How can an antibody grip a surface that mixes aromatic rings, charged side chains and exposed backbone? Each needs a different partner, and any polar group that gets buried needs a replacement for the water it loses. That is the problem posed by this site on a resolvase HTH domain-containing protein from Pseudomonas.

Target sequence: MSKVTHQQKVEAIRNSGLTYAEIAERCDVDTSTIFRIRQGSIADPRYSVGLAIDGLYCGVMRKKAKHAA

Starting antibody Fv: VH: QVQLVQSGAEVKKPGASVKVSCKASGYTFTTLAINWMRQAPGQGLEWMGWINPKTGSTTYADKFQGRVTFTLDTSISTAYMELSRLRSDDTAVYYCARNGGDYPGWDYWGQGTLVTVSS VL: DVVMTQSPLSLPVTLGQPASISCRSSQSVLLEDNVTFLHWYLQKPGQSPQLLIYLVSKRASGVPDRFSGSGSGTDFTLKISRVEAEDVGVYYCMQGLQDPYTFGQGTKLEIK

All structures and binding effects here are computed predictions, with no experimental measurement behind them. Antibody residues are marked HC (heavy chain) or LC (light chain) and numbered sequentially along each chain; unmarked residues belong to the target. Each design modifies the baseline, the best sequence so far, and its changes carry forward only if it becomes the new baseline.

Problem: What does HC Asn99Pro do in CDR-H3?

Solution: It gives a predicted gain and becomes the baseline. The asparagine rests against Ser41, whereas proline only grazes Ser41 and Arg36. Contacts do not explain the gain; proline may favor a useful loop shape.

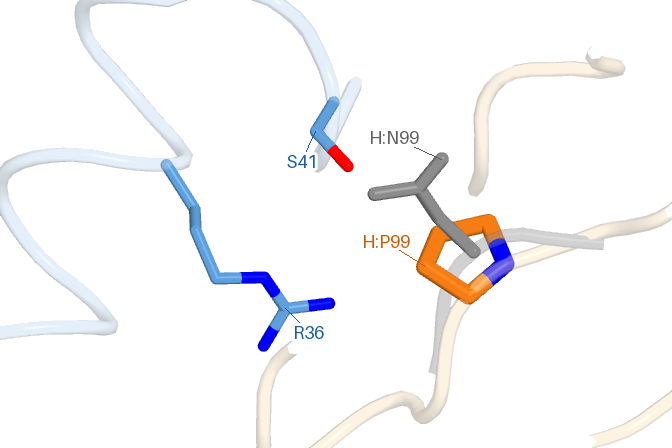
HC Asn99Pro, with the old side chain gray, the new one orange, and target Arg36 and Ser41 blue. Only one of the repeated predictions is pictured each time, with dashes for its possible hydrogen bonds; the text follows the consensus of the predictions, so the two can differ.

Problem: How does HC Ala33Thr/LC Glu32Val/LC Leu55His fare?

Solution: Predicted binding is far weaker, and the complex cannot be modelled reliably. In the baseline, HC Ala33 pairs backbones with Ser41, LC Glu32 hydrogen-bonds to the backbone of Tyr20 and Ala21, and LC Leu55 brushes Ser32. Valine cannot make glutamate's side-chain bonds, which is one possible cause.

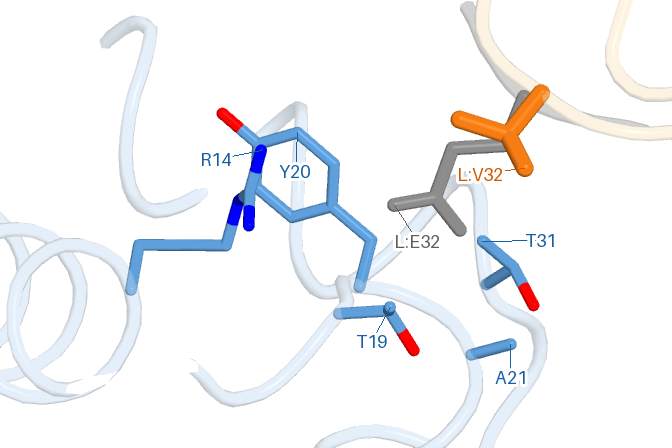
LC Glu32Val, overlaid on the baseline pose, near target Arg14, Tyr20 and Ala21.

Problem: What follows from HC Gly100Lys in CDR-H3?

Solution: It is predicted to impair binding. The glycine backbone bonds to Arg36, while lysine finds no lasting contact. HC Gly101 takes over that bond, but HC Asp102 loses its salt bridge to Arg46. A long, positive side chain near these arginines may displace the loop.

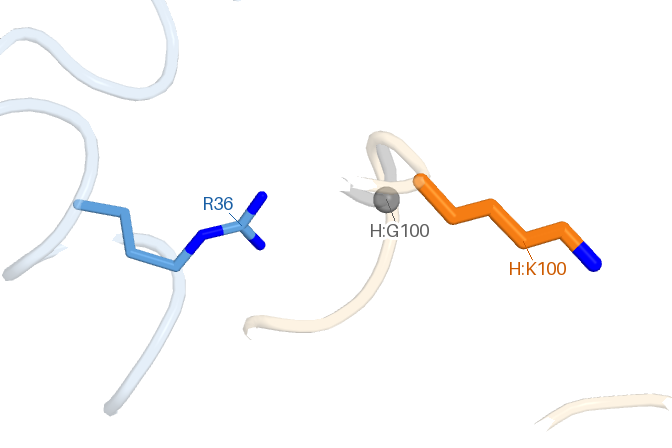
HC Gly100Lys beside target Arg36.

Problem: What about HC Pro99Tyr/LC Leu97Glu?

Solution: The predicted loss is large, leaving the binding geometry uncertain. Tyrosine may crowd the proline's spot near Arg36 and Ser41, while glutamate puts a charge where CDR-L3 offered leucine to the nonpolar Phe35.

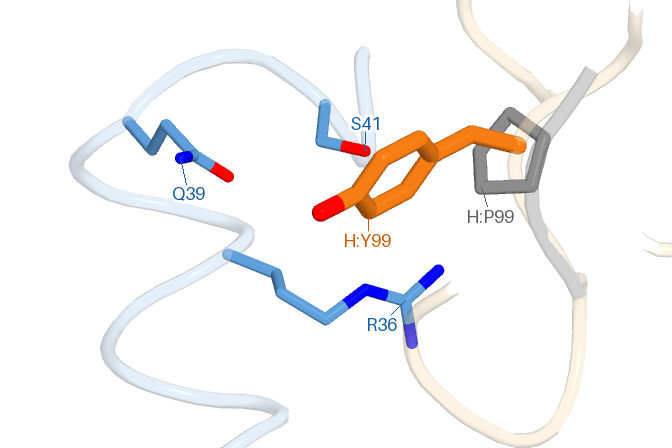
HC Pro99Tyr, overlaid on the baseline pose, near target Arg36, Gln39 and Ser41.

Problem: How does HC Leu32Val/LC Leu31Phe/LC Tyr101Asp compare?

Solution: It is predicted to diminish binding sharply, and no dependable pose emerges. The changes touch HC Leu32 against Ile42, LC Leu31 against Tyr20 and Phe35, and the LC Tyr101 hydrogen bond to Gln39. Their effects cannot be separated.

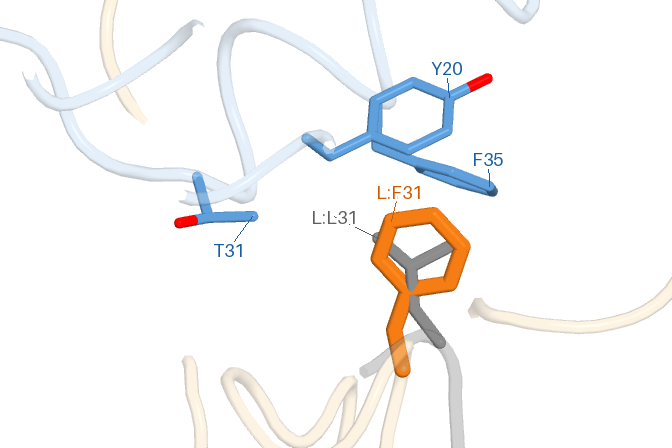
LC Leu31Phe near target Tyr20, Thr31 and Phe35.

Problem: What happens with LC Leu55Phe/LC Lys58Gly/LC Tyr101Val?

Solution: Predicted binding is much weaker. In CDR-L2, phenylalanine meets Ser32 more fully than leucine, while glycine gives up lysine's faint contact with Asp30. Valine loses tyrosine's bond to Gln39. The HC Tyr103 bond to Arg36 also disappears, as does packing of HC Pro104 on Ser32 and LC Val35 on Thr31, suggesting a wider shift.

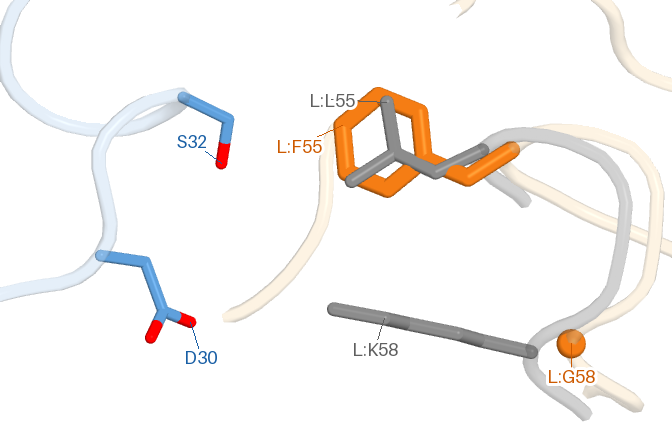
LC Leu55Phe/LC Lys58Gly near target Asp30 and Ser32.

Problem: What is the effect of HC Thr30Val/HC Thr31Asn/HC Pro104Gln?

Solution: There is a large predicted loss, with no trustworthy new contacts to inspect. In the baseline's CDR-H1, HC Thr30 skims Ala43 and Asp44, and HC Thr31 pairs backbones with both. HC Pro104 lies against Ser32 and Arg36. A change in either loop's shape could be responsible.

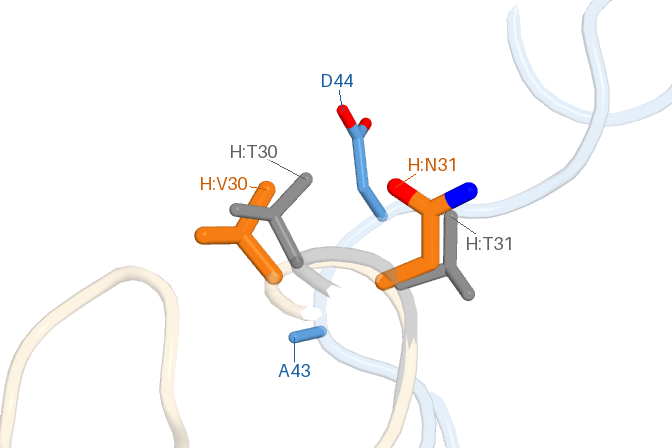
HC Thr30Val/HC Thr31Asn beside target Ala43 and Asp44.

Problem: Where does HC Thr30Pro/HC Asn52Tyr/LC Leu97Ile lead?

Solution: It is predicted to impair binding severely, and the antibody's placement is uncertain. Proline could distort CDR-H1, tyrosine could overfill the space where HC Asn52 meets Ala43, and isoleucine could fit Phe35 less well.

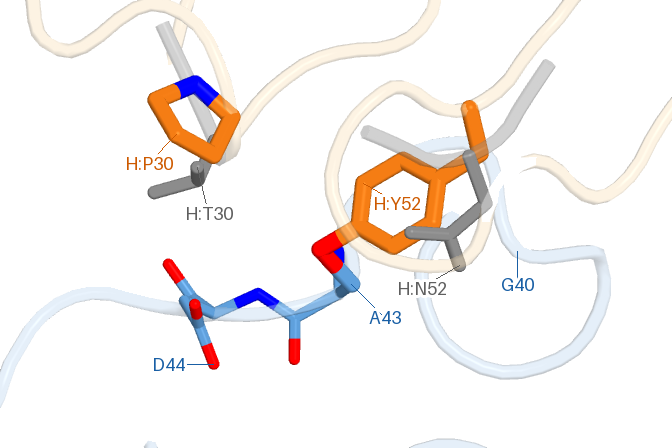
HC Thr30Pro/HC Asn52Tyr near target Gly40, Ala43 and Asp44.

Problem: And HC Thr31Trp/HC Asn52Ala/HC Pro104Gln?

Solution: Predicted binding is again far weaker, without a reliable pose. The design adds bulk beside Asp44, trims the side chain meeting Ala43 and removes the proline against Ser32 and Arg36. HC Pro104Gln has now appeared in two large predicted losses, but never alone.

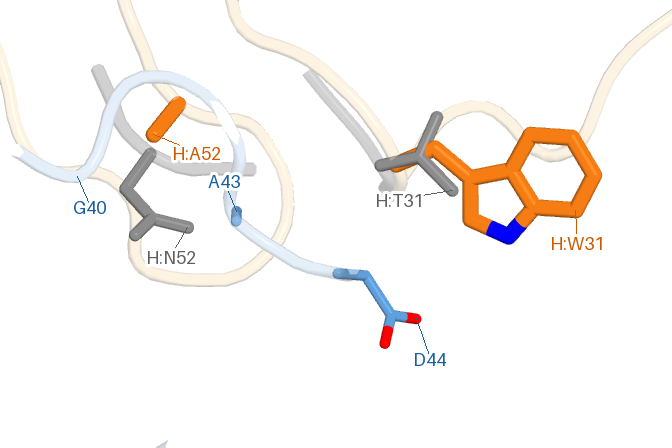
HC Thr31Trp/HC Asn52Ala near target Gly40, Ala43 and Asp44.

Problem: What comes of HC Asn52Arg/LC Leu31His?

Solution: A large predicted loss follows, and the new contacts are uncertain. Arginine may be too long for the CDR-H2 position beside Ala43, and polar histidine may suit Tyr20 and Phe35 less well than leucine does.

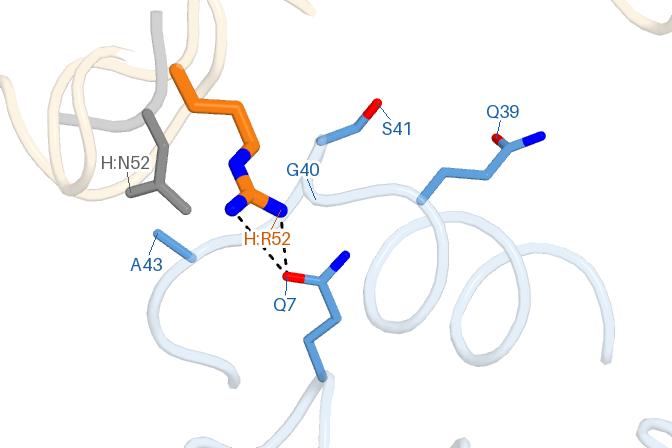
HC Asn52Arg near target Gln39, Gly40, Ser41 and Ala43.

Problem: How does HC Tyr103Phe/LC Tyr101Asp perform?

Solution: It is predicted to diminish binding. Phenylalanine keeps the backbone bond to Arg36, which needs no hydroxyl, but the short aspartate loses tyrosine's bond to Gln39. That seems the likelier cause, and the loss comes despite LC Leu55 settling against Ser32 and LC Lys58 forming a salt bridge with Asp30.

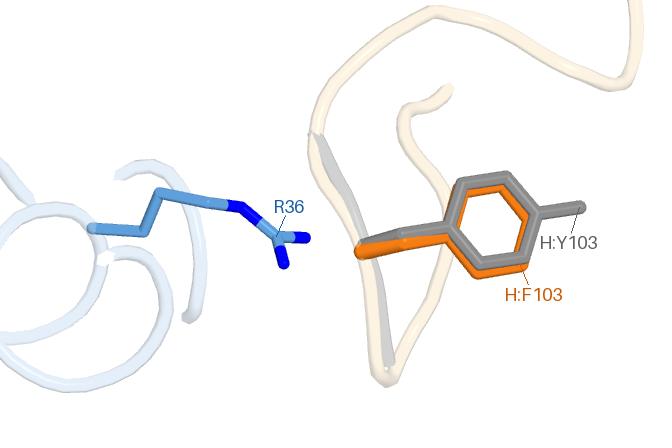
HC Tyr103Phe beside target Arg36.

Problem: What does LC Ala60Val/LC Asp99Leu do?

Solution: It is predicted to boost binding, and both changes enter the baseline. Neither old residue holds a target contact, nor does the new valine, and the leucine in CDR-L3 only brushes Gln39. However, LC Leu97 gains a backbone bond to Gln39, and LC Tyr101 now presses against it too. CDR-L3 may sit better, though neither change is tested alone.

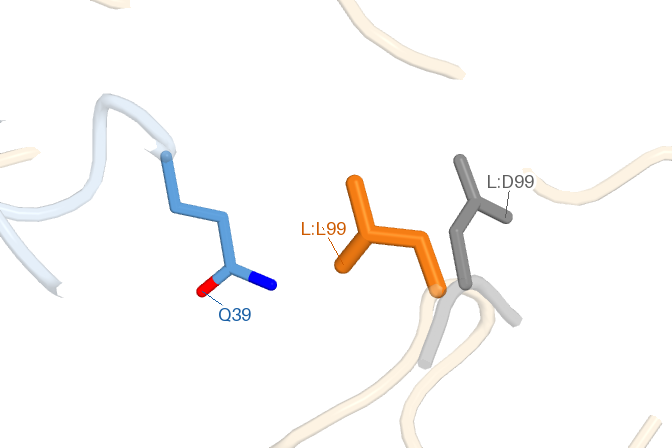
LC Asp99Leu beside target Gln39.

Problem: How does HC Gly101Asp/LC Glu32Lys/LC Tyr101His fare?

Solution: Predicted binding is much weaker. Lysine loses glutamate's packing and hydrogen bond with Tyr20, and nearby Arg14 may repel it. Histidine merely grazes Gln39, losing tyrosine's bond and packing. The aspartate, like the glycine before it, makes only glancing contacts around Arg36.

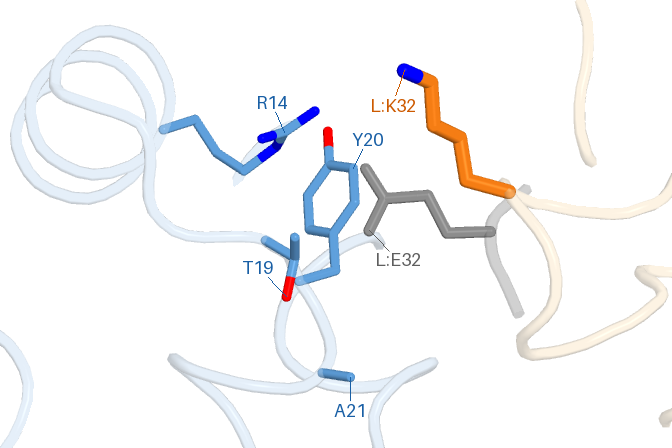
LC Glu32Lys near target Arg14, Thr19, Tyr20 and Ala21.

Problem: What happens with HC Leu32Gly/HC Lys54Ser/LC Val35Ser?

Solution: This brings a large predicted loss. Glycine gives up the packing on Ile42, HC Ser54 loses the salt bridge to Asp44, and LC Ser35 only skims Thr31 and Ser32, where valine sits snugly. Backbone bonds from HC Thr31 to Asp44 and HC Gly100 to Arg36 also go. New hydrogen bonds from HC Asn52 and HC Asp102 apparently cannot compensate.

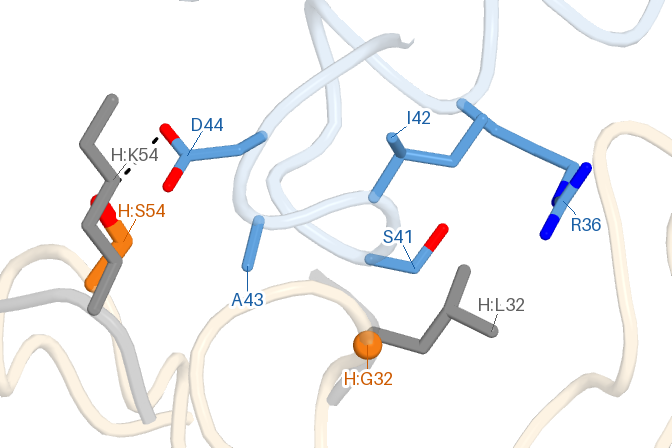
HC Leu32Gly/HC Lys54Ser near target Ser41, Ile42, Ala43 and Asp44.

Problem: What about HC Leu32Trp/HC Asp102Gln/LC Val35Ser?

Solution: It is predicted to impair binding greatly. Tryptophan still meets Ile42, but neutral glutamine forfeits the Arg46 salt bridge, and serine loses valine's hold on Thr31 and Ser32. LC Asn34 picks up Thr31, while HC Thr31 stops packing against Asp44. Lost charge pairing and lost packing may both contribute.

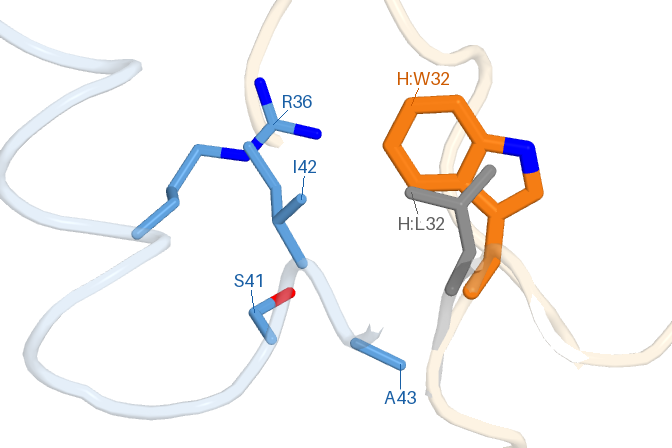
HC Leu32Trp near target Arg36, Ser41, Ile42 and Ala43.

Problem: What follows from HC Asn52Gln/LC Gly96Asn?

Solution: Predicted binding is far weaker. Glutamine keeps the Ala43 contact and adds packing and a hydrogen bond with Ser41. The new asparagine, however, loses glycine's light touch on Phe35 and Gln39, and Gln39 loses its bond to LC Leu97 and its packing with HC Trp50 and LC Tyr101. Disruption around Gln39 seems to outweigh the added contacts.

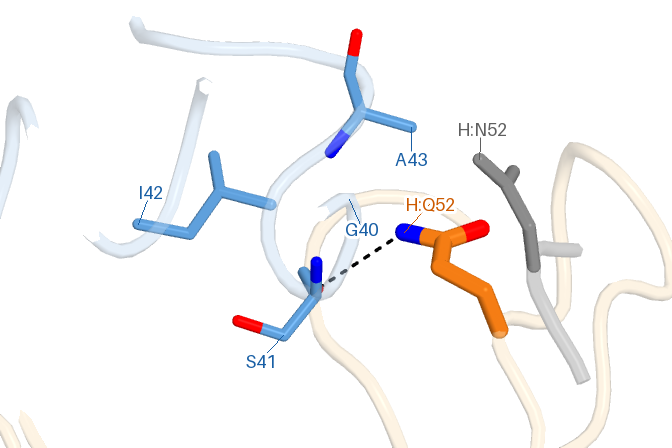
HC Asn52Gln near target Gly40, Ser41, Ile42 and Ala43.

Problem: How does HC Gly101Glu/HC Trp106Leu/LC Leu30Val compare?

Solution: It is predicted to improve binding and becomes the baseline. Glutamate grazes Arg36 and Ile42 as glycine does, and the other two positions have no lasting target contact before or after. Elsewhere, LC Gly96 gains a backbone bond to Gln39 and LC Leu99 closes against it. The benefit may be indirect and cannot be assigned to one change.

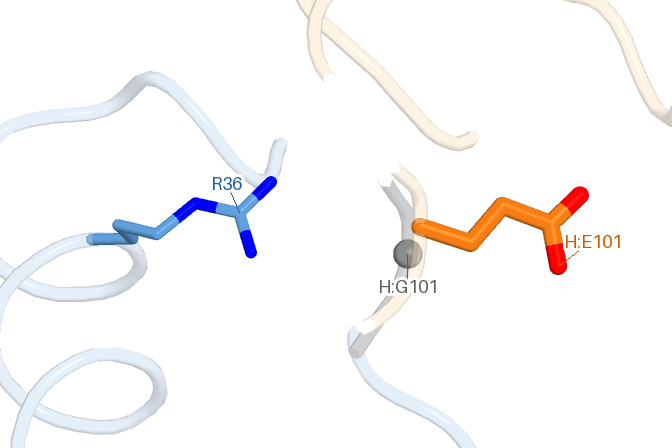
HC Gly101Glu beside target Arg36.

The best design overall carries HC Asn99Pro/HC Gly101Glu/HC Trp106Leu and LC Leu30Val/LC Ala60Val/LC Asp99Leu. Its modelled interface is confident, and predicted binding is far stronger than at the start.

Final sequence: VH: QVQLVQSGAEVKKPGASVKVSCKASGYTFTTLAINWMRQAPGQGLEWMGWINPKTGSTTYADKFQGRVTFTLDTSISTAYMELSRLRSDDTAVYYCARPGEDYPGLDYWGQGTLVTVSS VL: DVVMTQSPLSLPVTLGQPASISCRSSQSVVLEDNVTFLHWYLQKPGQSPQLLIYLVSKRVSGVPDRFSGSGSGTDFTLKISRVEAEDVGVYYCMQGLQLPYTFGQGTKLEIK

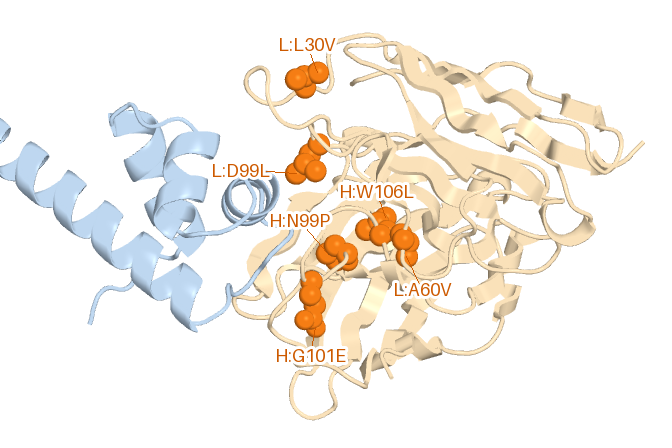
The final complex, with the target pale blue, the antibody pale orange and side chains that differ from the start as orange spheres.

The predictions favor a heavy chain that pairs its backbone with the target loop from Ser41 to Asp44, through HC Thr31 and HC Ala33, and offers nonpolar HC Leu32 to Ile42 and compact HC Asn52 to Ala43. In CDR-H3 they favor HC Pro99, with backbone bonds to Arg36 from HC Gly100 and HC Tyr103. Charges are best matched: HC Lys54 with Asp44, HC Asp102 with Arg46, and LC Glu32 with Arg14.

In the light chain, they favor hydrophobic LC Leu31, LC Phe37 and LC Leu97 around Phe35, and LC Val35 on Thr31. Gln39 is best enclosed by HC Trp50 and LC Leu99, with hydrogen bonds from LC Tyr101 and the CDR-L3 backbone.

They disfavor lysine in place of HC Gly100. Less certainly, since these changes come in groups, they also argue against breaking the charge pairs, making the hydrophobic contacts polar, replacing LC Tyr101, and enlarging HC Asn52, HC Pro99 or LC Gly96.